The target is a UspA domain-containing protein from Thermoprotei.

Target sequence: MKILVAVNGSEASKKALEYALDIAKKVEGNIYVIHVIEEVPIRISRNIACLSITTREVAPPPIPIPRSLKMKITREALKVLEYARLKAEEMKICLDFVICEGDPVSKILEESAKGYDFLVLGFGVGGWLRPRFGSVMEKILWKSKIPVLVVK

Starting nanobody, numbered sequentially along the chain: QVQLQESGGGLVQPGGSLRLSCAASGRTSSRYAMGWFRQAPGKGREFVASISWSGGSTDYTDSVKGRFTISRDNAKNTMYLQMNNLKPEDTATYYCARNDDDRSFRAALIYDHWGQGTQVTVSS

Modelled complex:
Amino acid sequence: MKILVAVNGSEASKKALEYALDIAKKVEGNIYVIHVIEEVPIRISRNIACLSITTREVAPPPIPIPRSLKMKITREALKVLEYARLKAEEMKICLDFVICEGDPVSKILEESAKGYDFLVLGFGVGGWLRPRFGSVMEKILWKSKIPVLVVK
Amino acid sequence: QVQLQESGGGLVQPGGSLRLSCAASGRTSSRYAMGWFRQAPGKGREFVASISWSGGSTDYTDSVKGRFTISRDNAKNTMYLQMNNLKPEDTATYYCARNDDDRSFRAALIYDHWGQGTQVTVSS
């Protein structure tokens, strides 16, 4: 089973991550944590490919986020990503990060089309700077081609 | 090529002290932040302490505040962790880490280079 969970720096995304990890443990599934670095204004094309970072099952050093991206990720988002890495190591779950730049709705939907069984979202996720219900989450719910689990 | 080597681990009784060292081989052409992480059996690799290049910005996980002190000597390319009043729950493999962007932060994901680890065992 292949589970996609969207995270930003919010507590809502951390709760969604926690439920996704619990599900992955129970079904012996693989978890993919997508984080979208929101770009500056619409003028710039957002066809930049996402970067996949695979974590290891056994205590090798953590694979670092490439320098080109780590300066663009907020401290709040880094905390959630680090929490995901730590929890996956403790639970012995295979976890991959998918780091994208661009529009969260477009990037999450594009990634979700890559053979995932379902997508996990936190309530109100998608407003990295200004969280609002009905922005990113609502658009994903209307447009997703796969089941979506929303965690309150 | 950056290589990190920890030393100073060992077996100690509760209440005892150890001083860990992390020697970095390589150049002095850029500033870097460093940190200590630890991994106990059955646990993930967790943040302990971090220090900026200048030494002016330090951070500690709550469970070690007041007991552990991170420091560095840039002339020797060496970072230290003084661990006082050690407790059984401090038992772990301790790893030093280096971030070449001079950002000291708790997330292991930002650290570019890692040591092999040194064992610290606190038992009565």
């Amino acid at each position: 089973m292949k589970i996609l969970v969207a995270v930003n720096g919010s507590e809502a995304s951390k709760k969604a991550l926690e439920y996704a990890l619990d599900i992955a443990k129970k079904v012996e599934g693989n978890i993919y944590v997508i984080h979208v670095i929101e770009e500056v204004p619409i003028r710039i094309s957002r066809n930049i490919a996402c970067l996949s970072i695979t974590t290891r099952e056994v205590a090798p050093p953590p694979i670092p986020i490439p320098r080109s991206l780590k300066m663009k990720i907020t401290r709040e988002a880094l905390k959630v990503l680090e929490y995901a890495r730590l929890k996956a190591e403790e639970m012995k779950i295979c976890l991959d990060f998918v780091i994208c730049e661009g529009d969260p709705v477009s990037k999450i939907l594009e990634e979700s089309a890559k053979g995932y069984d379902f997508l996990v979202l936190g309530f109100g996720v998608g407003g990295w700077l200004r969280p609002r219900f009905g922005s990113v989450m609502e658009k994903i719910l209307w447009k997703s081609k796969i089941p979506v689990l929303v965690v309150k | 090529q950056v290589q990190l080597q920890e030393s100073g681990g060992g077996l100690v009784q509760p209440g005892g002290s150890l001083r860990l060292s992390c020697a970095a081989s390589g150049r002095t052409s850029s500033r870097y932040a460093m940190g200590w992480f630890r991994q106990a059996p059955g646990k993930g690799r967790e943040f302990v302490a971090s220090i900026s290049w200048s030494g002016g910005s330090t951070d500690y996980t709550d469970s070690v505040k007041g007991r552990f002190t991170i420091s560095r000597d840039n002339a020797k390319n060496t970072m230290y962790l003084q661990m006082n009043n050690l407790k059984p729950e401090d038992t772990a493999t301790y790893y030093c880490a280096r971030n070449d962007d001079d950002r000291s932060f708790r997330a292991a994901l930002i650290y570019d280079h890692w040591g092999q680890g040194t064992q610290v065992t606190v038992s009565s």

Every structure and outcome here comes from a model's prediction of the interface, and none is measured.

## Round 1

The binder's CDR3 loop takes A to I at position 108 and L to R at position 109. A108 hydrogen-bonds through its backbone to target E82, while L109 pairs backbones with target I65 and lies against I65, L81, R85 and F97.

The variant ranks far worse, with no reliable binding mode, and the starting design remains the incumbent. Arginine plausibly suits this largely hydrophobic patch poorly, especially near the target's own R85.

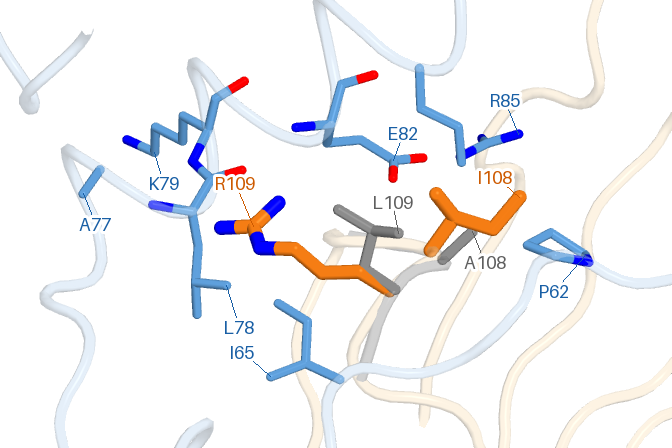
Binder L109R and A108I near target I65, E82 and R85, with old side chains gray, new ones orange and target residues blue. Each close-up shows one of several predicted models, with close polar atoms joined by dashes; the description keeps to bonds found in a majority of the models.

## Round 2

The substitutions are R to P at position 103, F to Y at position 105 and A to I at position 108. Binder R103 touches target M71 and hydrogen-bonds to the K70 backbone, F105 covers target R75, L78 and K79, and A108 bonds to E82.

The set is predicted to be very damaging, leaving the complex unresolved. Proline cannot supply arginine's side-chain hydrogen bond and may distort the loop.

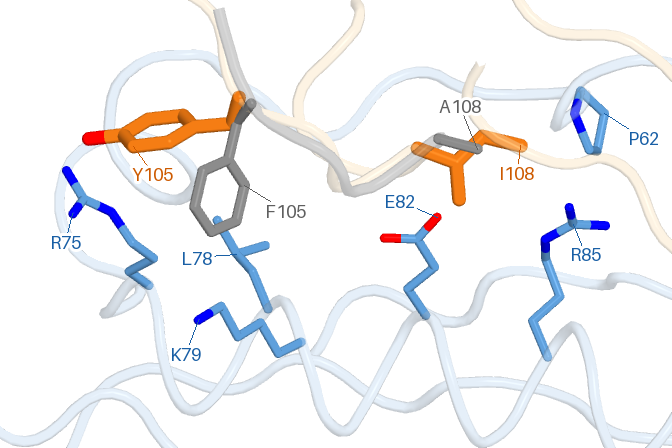
Binder F105Y and A108I near target R75, L78 and E82.

## Round 3

Next come D to G at position 100, D to R at position 101 and L to F at position 109. The binder's aspartates form salt bridges with target R67 and K70, respectively, and L109 occupies the hydrophobic patch.

The modelled interface deteriorates sharply, and no placement is convincing. Removing both acids and adding a positive charge probably works against this basic surface.

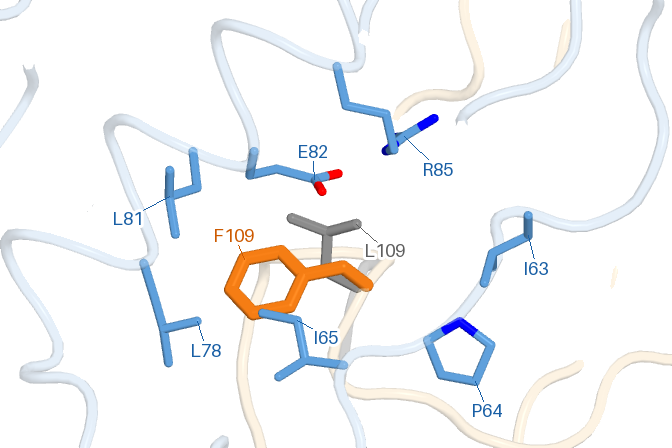
Binder L109F near target I65, L78 and L81.

## Round 4

This round makes R to Q at position 103, F to W at position 105 and L to V at position 109. The original residues contact target K70 and M71, the helix around L78, and the I65 patch, respectively.

It ranks much lower, without a dependable pose. Glutamine and valine may reach too little and tryptophan may crowd the helix, but their effects cannot be separated.

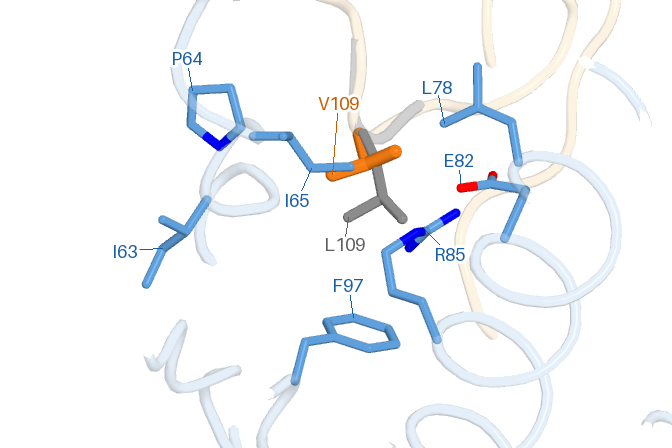
Binder L109V near target I65, L78 and F97.

## Round 5

The binder receives D to W at position 101, R to V at position 103 and D to W at position 112. Both aspartates form salt bridges with target K70, whose backbone accepts a hydrogen bond from R103.

Predicted binding is severely impaired, and the docking becomes uncertain. Hydrophobic side chains can replace none of these polar links.

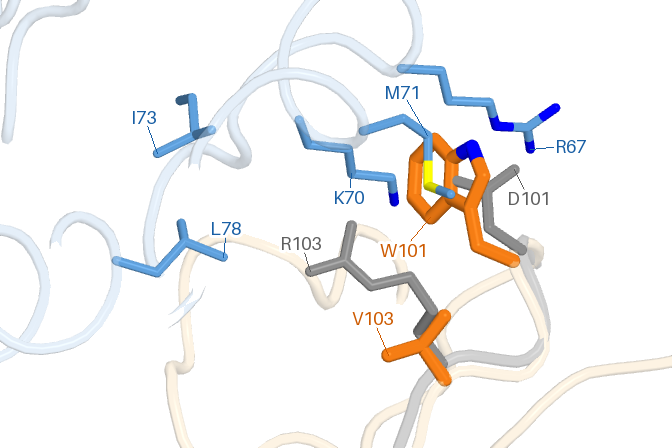
Binder D101W and R103V near target R67, K70 and M71.

## Round 6

The substitutions are R to K at position 103, L to V at position 109 and D to N at position 112. Binder R103 and D112 engage target K70, and L109 rests on I65 and F97.

Conservative as these are, the variant ranks far worse and finds no trustworthy pose. Lysine may not reproduce arginine's hydrogen bonding, or valine may underfill the patch.

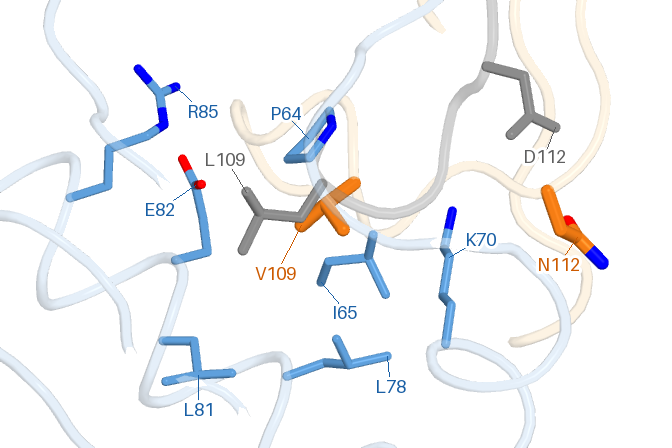
Binder L109V and D112N near target I65, K70 and L81.

## Round 7

This round combines R to K at position 106, A to I at position 108 and L to I at position 109. Binder R106 grazes target E82, A108 bonds to it through the backbone, and L109 sits in the I65 patch.

The modelled interface improves, and this becomes the incumbent. K106 still only brushes E82. I108 keeps its backbone bond and adds packing on target P62, E82 and R85, while I109 contacts I65, L78 and F97. Binder R103 also reaches the backbone of target I73. Extra nonpolar contact may explain the gain, which suggests I108 alone did not cause the losses in rounds 1 and 2.

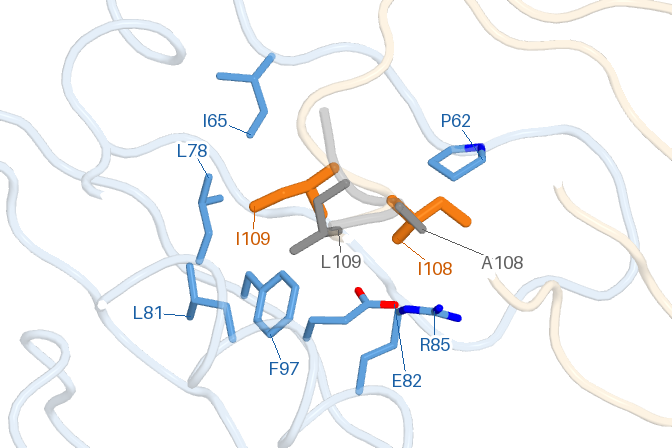
Binder L109I and A108I near target P62, I65 and F97.

## Round 8

The incumbent takes N to D at position 99, R to Y at position 103 and I to L at position 108. N99 hydrogen-bonds to target K70, R103 to the K70 and I73 backbones, and I108 lies against P62, E82 and R85.

The combination is predicted to be highly damaging, with no credible arrangement. Losing arginine's backbone-binding tip is one possible cause.

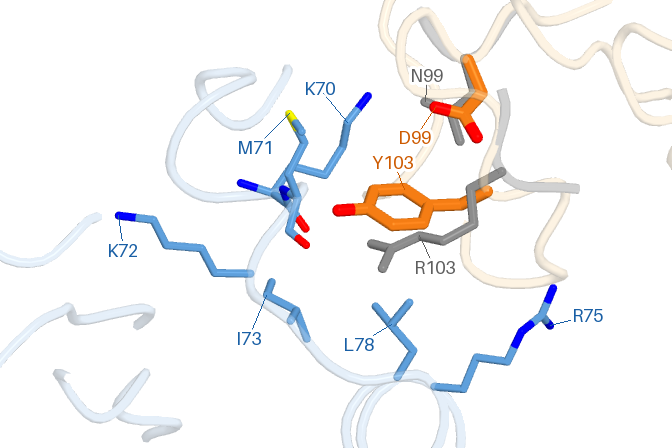
Binder R103Y and N99D near target K70, M71 and I73.

## Round 9

The substitutions are D to Q at position 101, I to P at position 109 and I to F at position 110. Binder D101 now bridges to target R67 and K70, I109 touches I65, L78 and F97, and I110 contacts K70 and L78.

This ranks far lower, and its position on the target is unclear. Glutamine forfeits the charge pairing, and proline lacks the backbone NH that could bond to target I65.

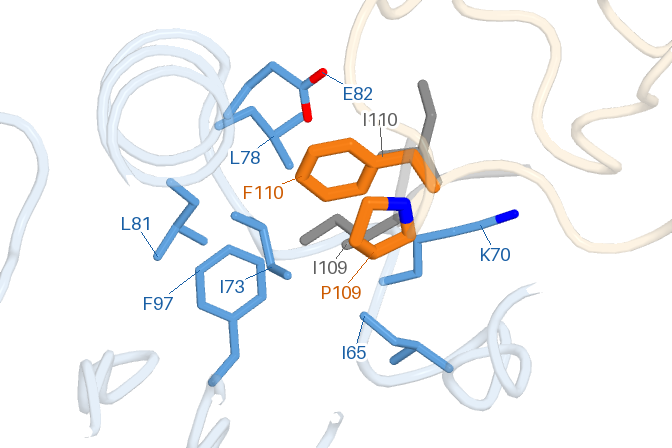
Binder I110F and I109P near target I65, K70 and L78.

## Round 10

The binder takes A to L at position 107 and D to N at position 112. A107 touches target L78, and D112 forms a salt bridge with K70.

The pair is predicted to be advantageous and is carried forward. L107 extends across target L81, E82, R85 and F97, much of the surface that L109 originally covered. N112 hydrogen-bonds to K70 and the I65 backbone, while binder I108 loses its hold on E82 and R85. Fuller coverage of the patch is a likely contributor, though neither substitution is isolated.

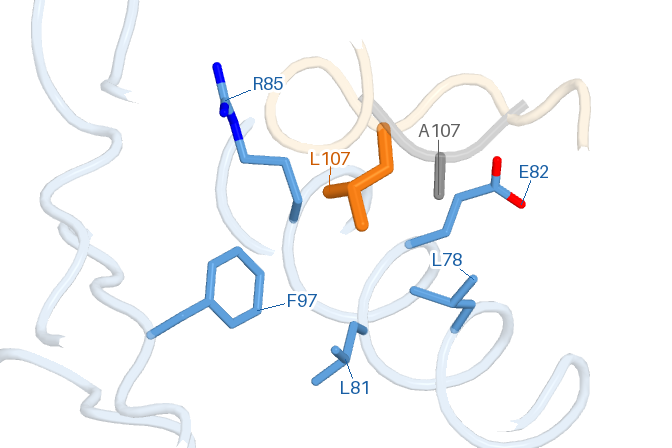
Binder A107L near target L81, E82, R85 and F97.

## Round 11

Next are S to V at position 104, N to D at position 112 and H to Q at position 113. Of these binder residues, only N112 has steady contacts, with target I65 and K70.

The variant ranks better and becomes the incumbent. V104 and Q113 make no lasting contact, and D112 only skims target P64 and K70, so local contacts do not explain the gain. Binder D100 acquires salt bridges with R67 and K70, perhaps through a shift in the loop.

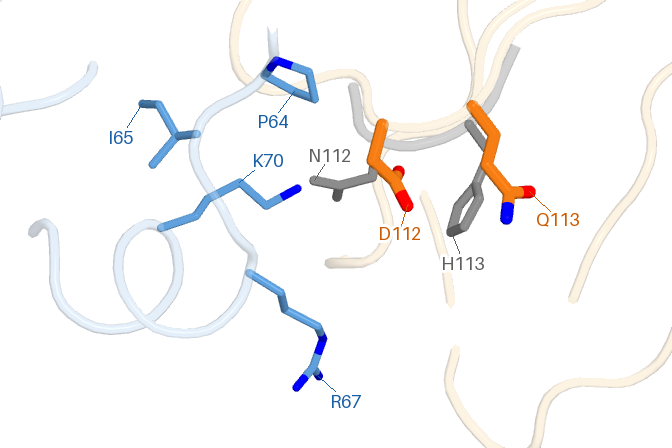
Binder N112D and H113Q near target P64, R67 and K70.

## Round 12

This round makes D to L at position 100 and L to I at position 107. Binder D100 pairs with target R67 and K70, and L107 spans L81, E82, R85 and F97.

The modelled interface deteriorates greatly. L100 still touches R67 but cannot form salt bridges, and I107 contacts only L78 and E82. Both losses probably matter, and a new bridge from binder D112 to K70 does not compensate.

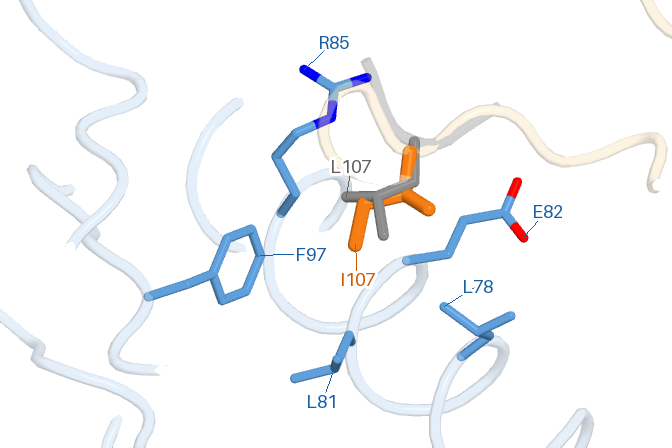
Binder L107I near target L78, L81 and F97.

## Round 13

The substitutions are D to V at position 101, K to L at position 106 and I to L at position 108. In the incumbent, D101 lies against target K70 and M71, K106 against E82 and L86, and I108 against P62.

The result ranks much worse, with no settled pose. Removing charges that complement target K70 and E82 may be responsible.

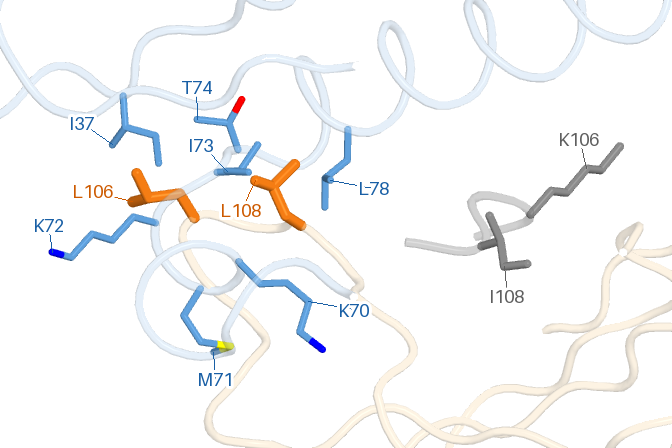
Binder K106L and I108L with target K70, M71 and L78.

## Round 14

The binder receives F to I at position 105 and I to V at position 110. F105 covers target R75, L78, K79 and E82, while I110 touches K70 and bonds to it through the backbone.

These are predicted to impair binding, so the incumbent stays. V110 preserves both interactions, but I105 reaches only L78, and binder D100 loses its R67 salt bridge. The missing ring, broad enough to lie across the helix, seems the likelier cause.

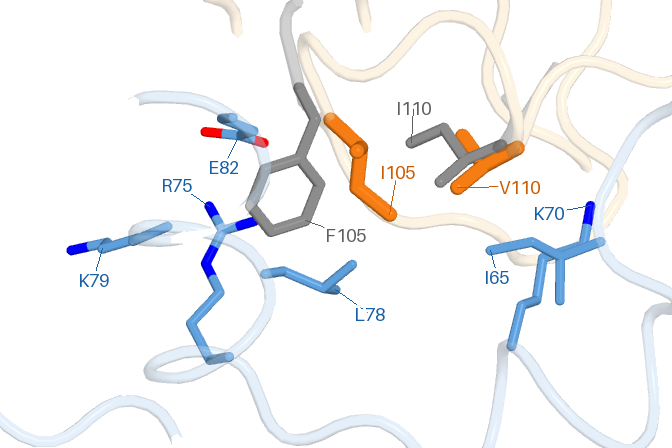
Binder F105I and I110V near target K70, R75 and L78.

## Round 15

This round combines D to R at position 101, L to I at position 107 and Y to F at position 111. Binder D101 contacts target K70 and M71, L107 fills the patch by F97, and Y111 grazes P64.

It ranks far lower and cannot be placed with confidence. Arginine may be repelled by K70, compounding the poorer isoleucine fit suggested by round 12.

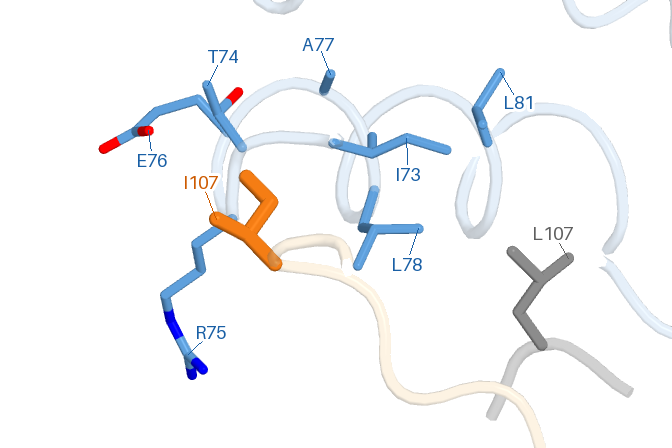
Binder L107I with target R75, L78 and L81.

## Round 16

The substitutions are D to N at position 101, L to I at position 107 and I to R at position 108. The old residues meet target K70 and M71, the F97 patch, and P62, respectively.

The prediction is strongly unfavorable, with no well-defined complex. Lost negative charge and disturbed nonpolar packing could each contribute.

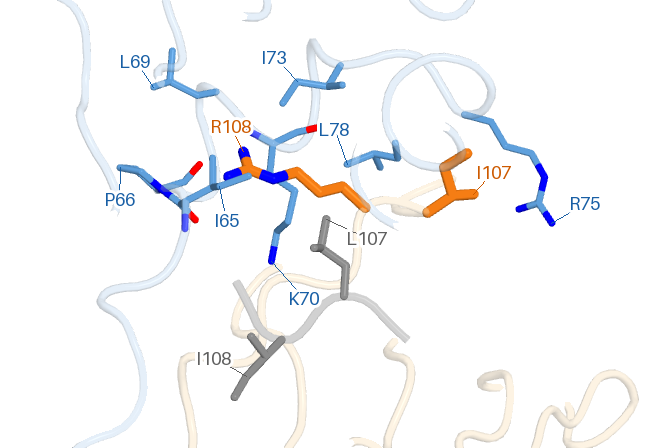
Binder L107I and I108R with target I65, K70 and L78.

## Round 17

The binder takes L to I at position 107, I to M at position 109 and I to D at position 110. L107 and I109 share target F97, I109 also touches I53, P62 and I65, and I110 rests on K70.

The variant ranks far worse, lacking a reliable pose. Reshaping this hydrophobic stretch probably costs more than an acid near K70 could return.

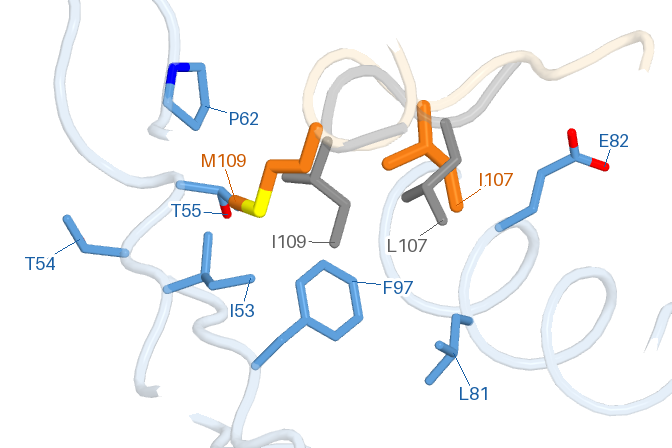
Binder I109M and L107I near target I53, P62 and F97.

## What the predictions favor

The best design comes from round 11. It ranks far better than the start, with a moderately confident predicted interface, and carries S104V, R106K, A107L, A108I, L109I and H113Q.

Final sequence: QVQLQESGGGLVQPGGSLRLSCAASGRTSSRYAMGWFRQAPGKGREFVASISWSGGSTDYTDSVKGRFTISRDNAKNTMYLQMNNLKPEDTATYYCARNDDDRVFKLIIIYDQWGQGTQVTVSS

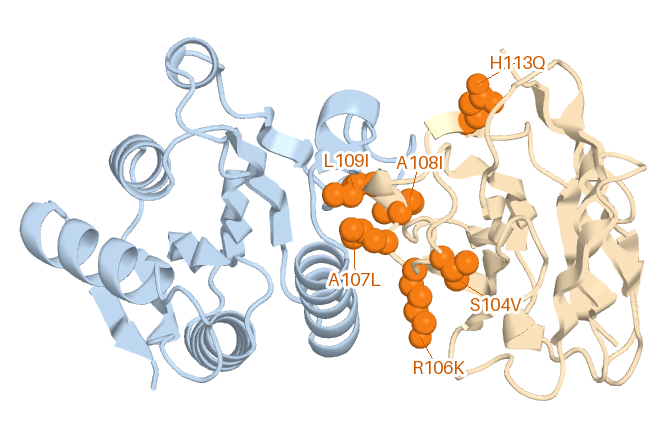
The final complex, with the target pale blue, the binder pale orange and side chains that differ from the start as orange spheres.

The predictions favor a CDR3 that presents aliphatic side chains to the target's hydrophobic patch: leucine at 107 against L81 and F97, isoleucine at 108 against P62, and isoleucine at 109 against I53, I65 and F97, with its backbone paired to I65. Phenylalanine at 105 suits the helix around target L78, and lysine at 106 lies against E82 and L86. From the framework, binder R45 and W114 contact target P61, and Q39 bonds to the V58 backbone.

Around target R67 and K70, the predictions favor polar partners: N99, aspartates at 100 and 101, R103 for the K70 and I73 backbones, and the backbone of I110. Position 112 accepts aspartate or asparagine.

They disfavor replacing D100, D101, R103 or F105, using isoleucine at 107, and putting charges at 108 to 110 or proline at 109. Since all these substitutions come in combinations, each individual preference remains an inference.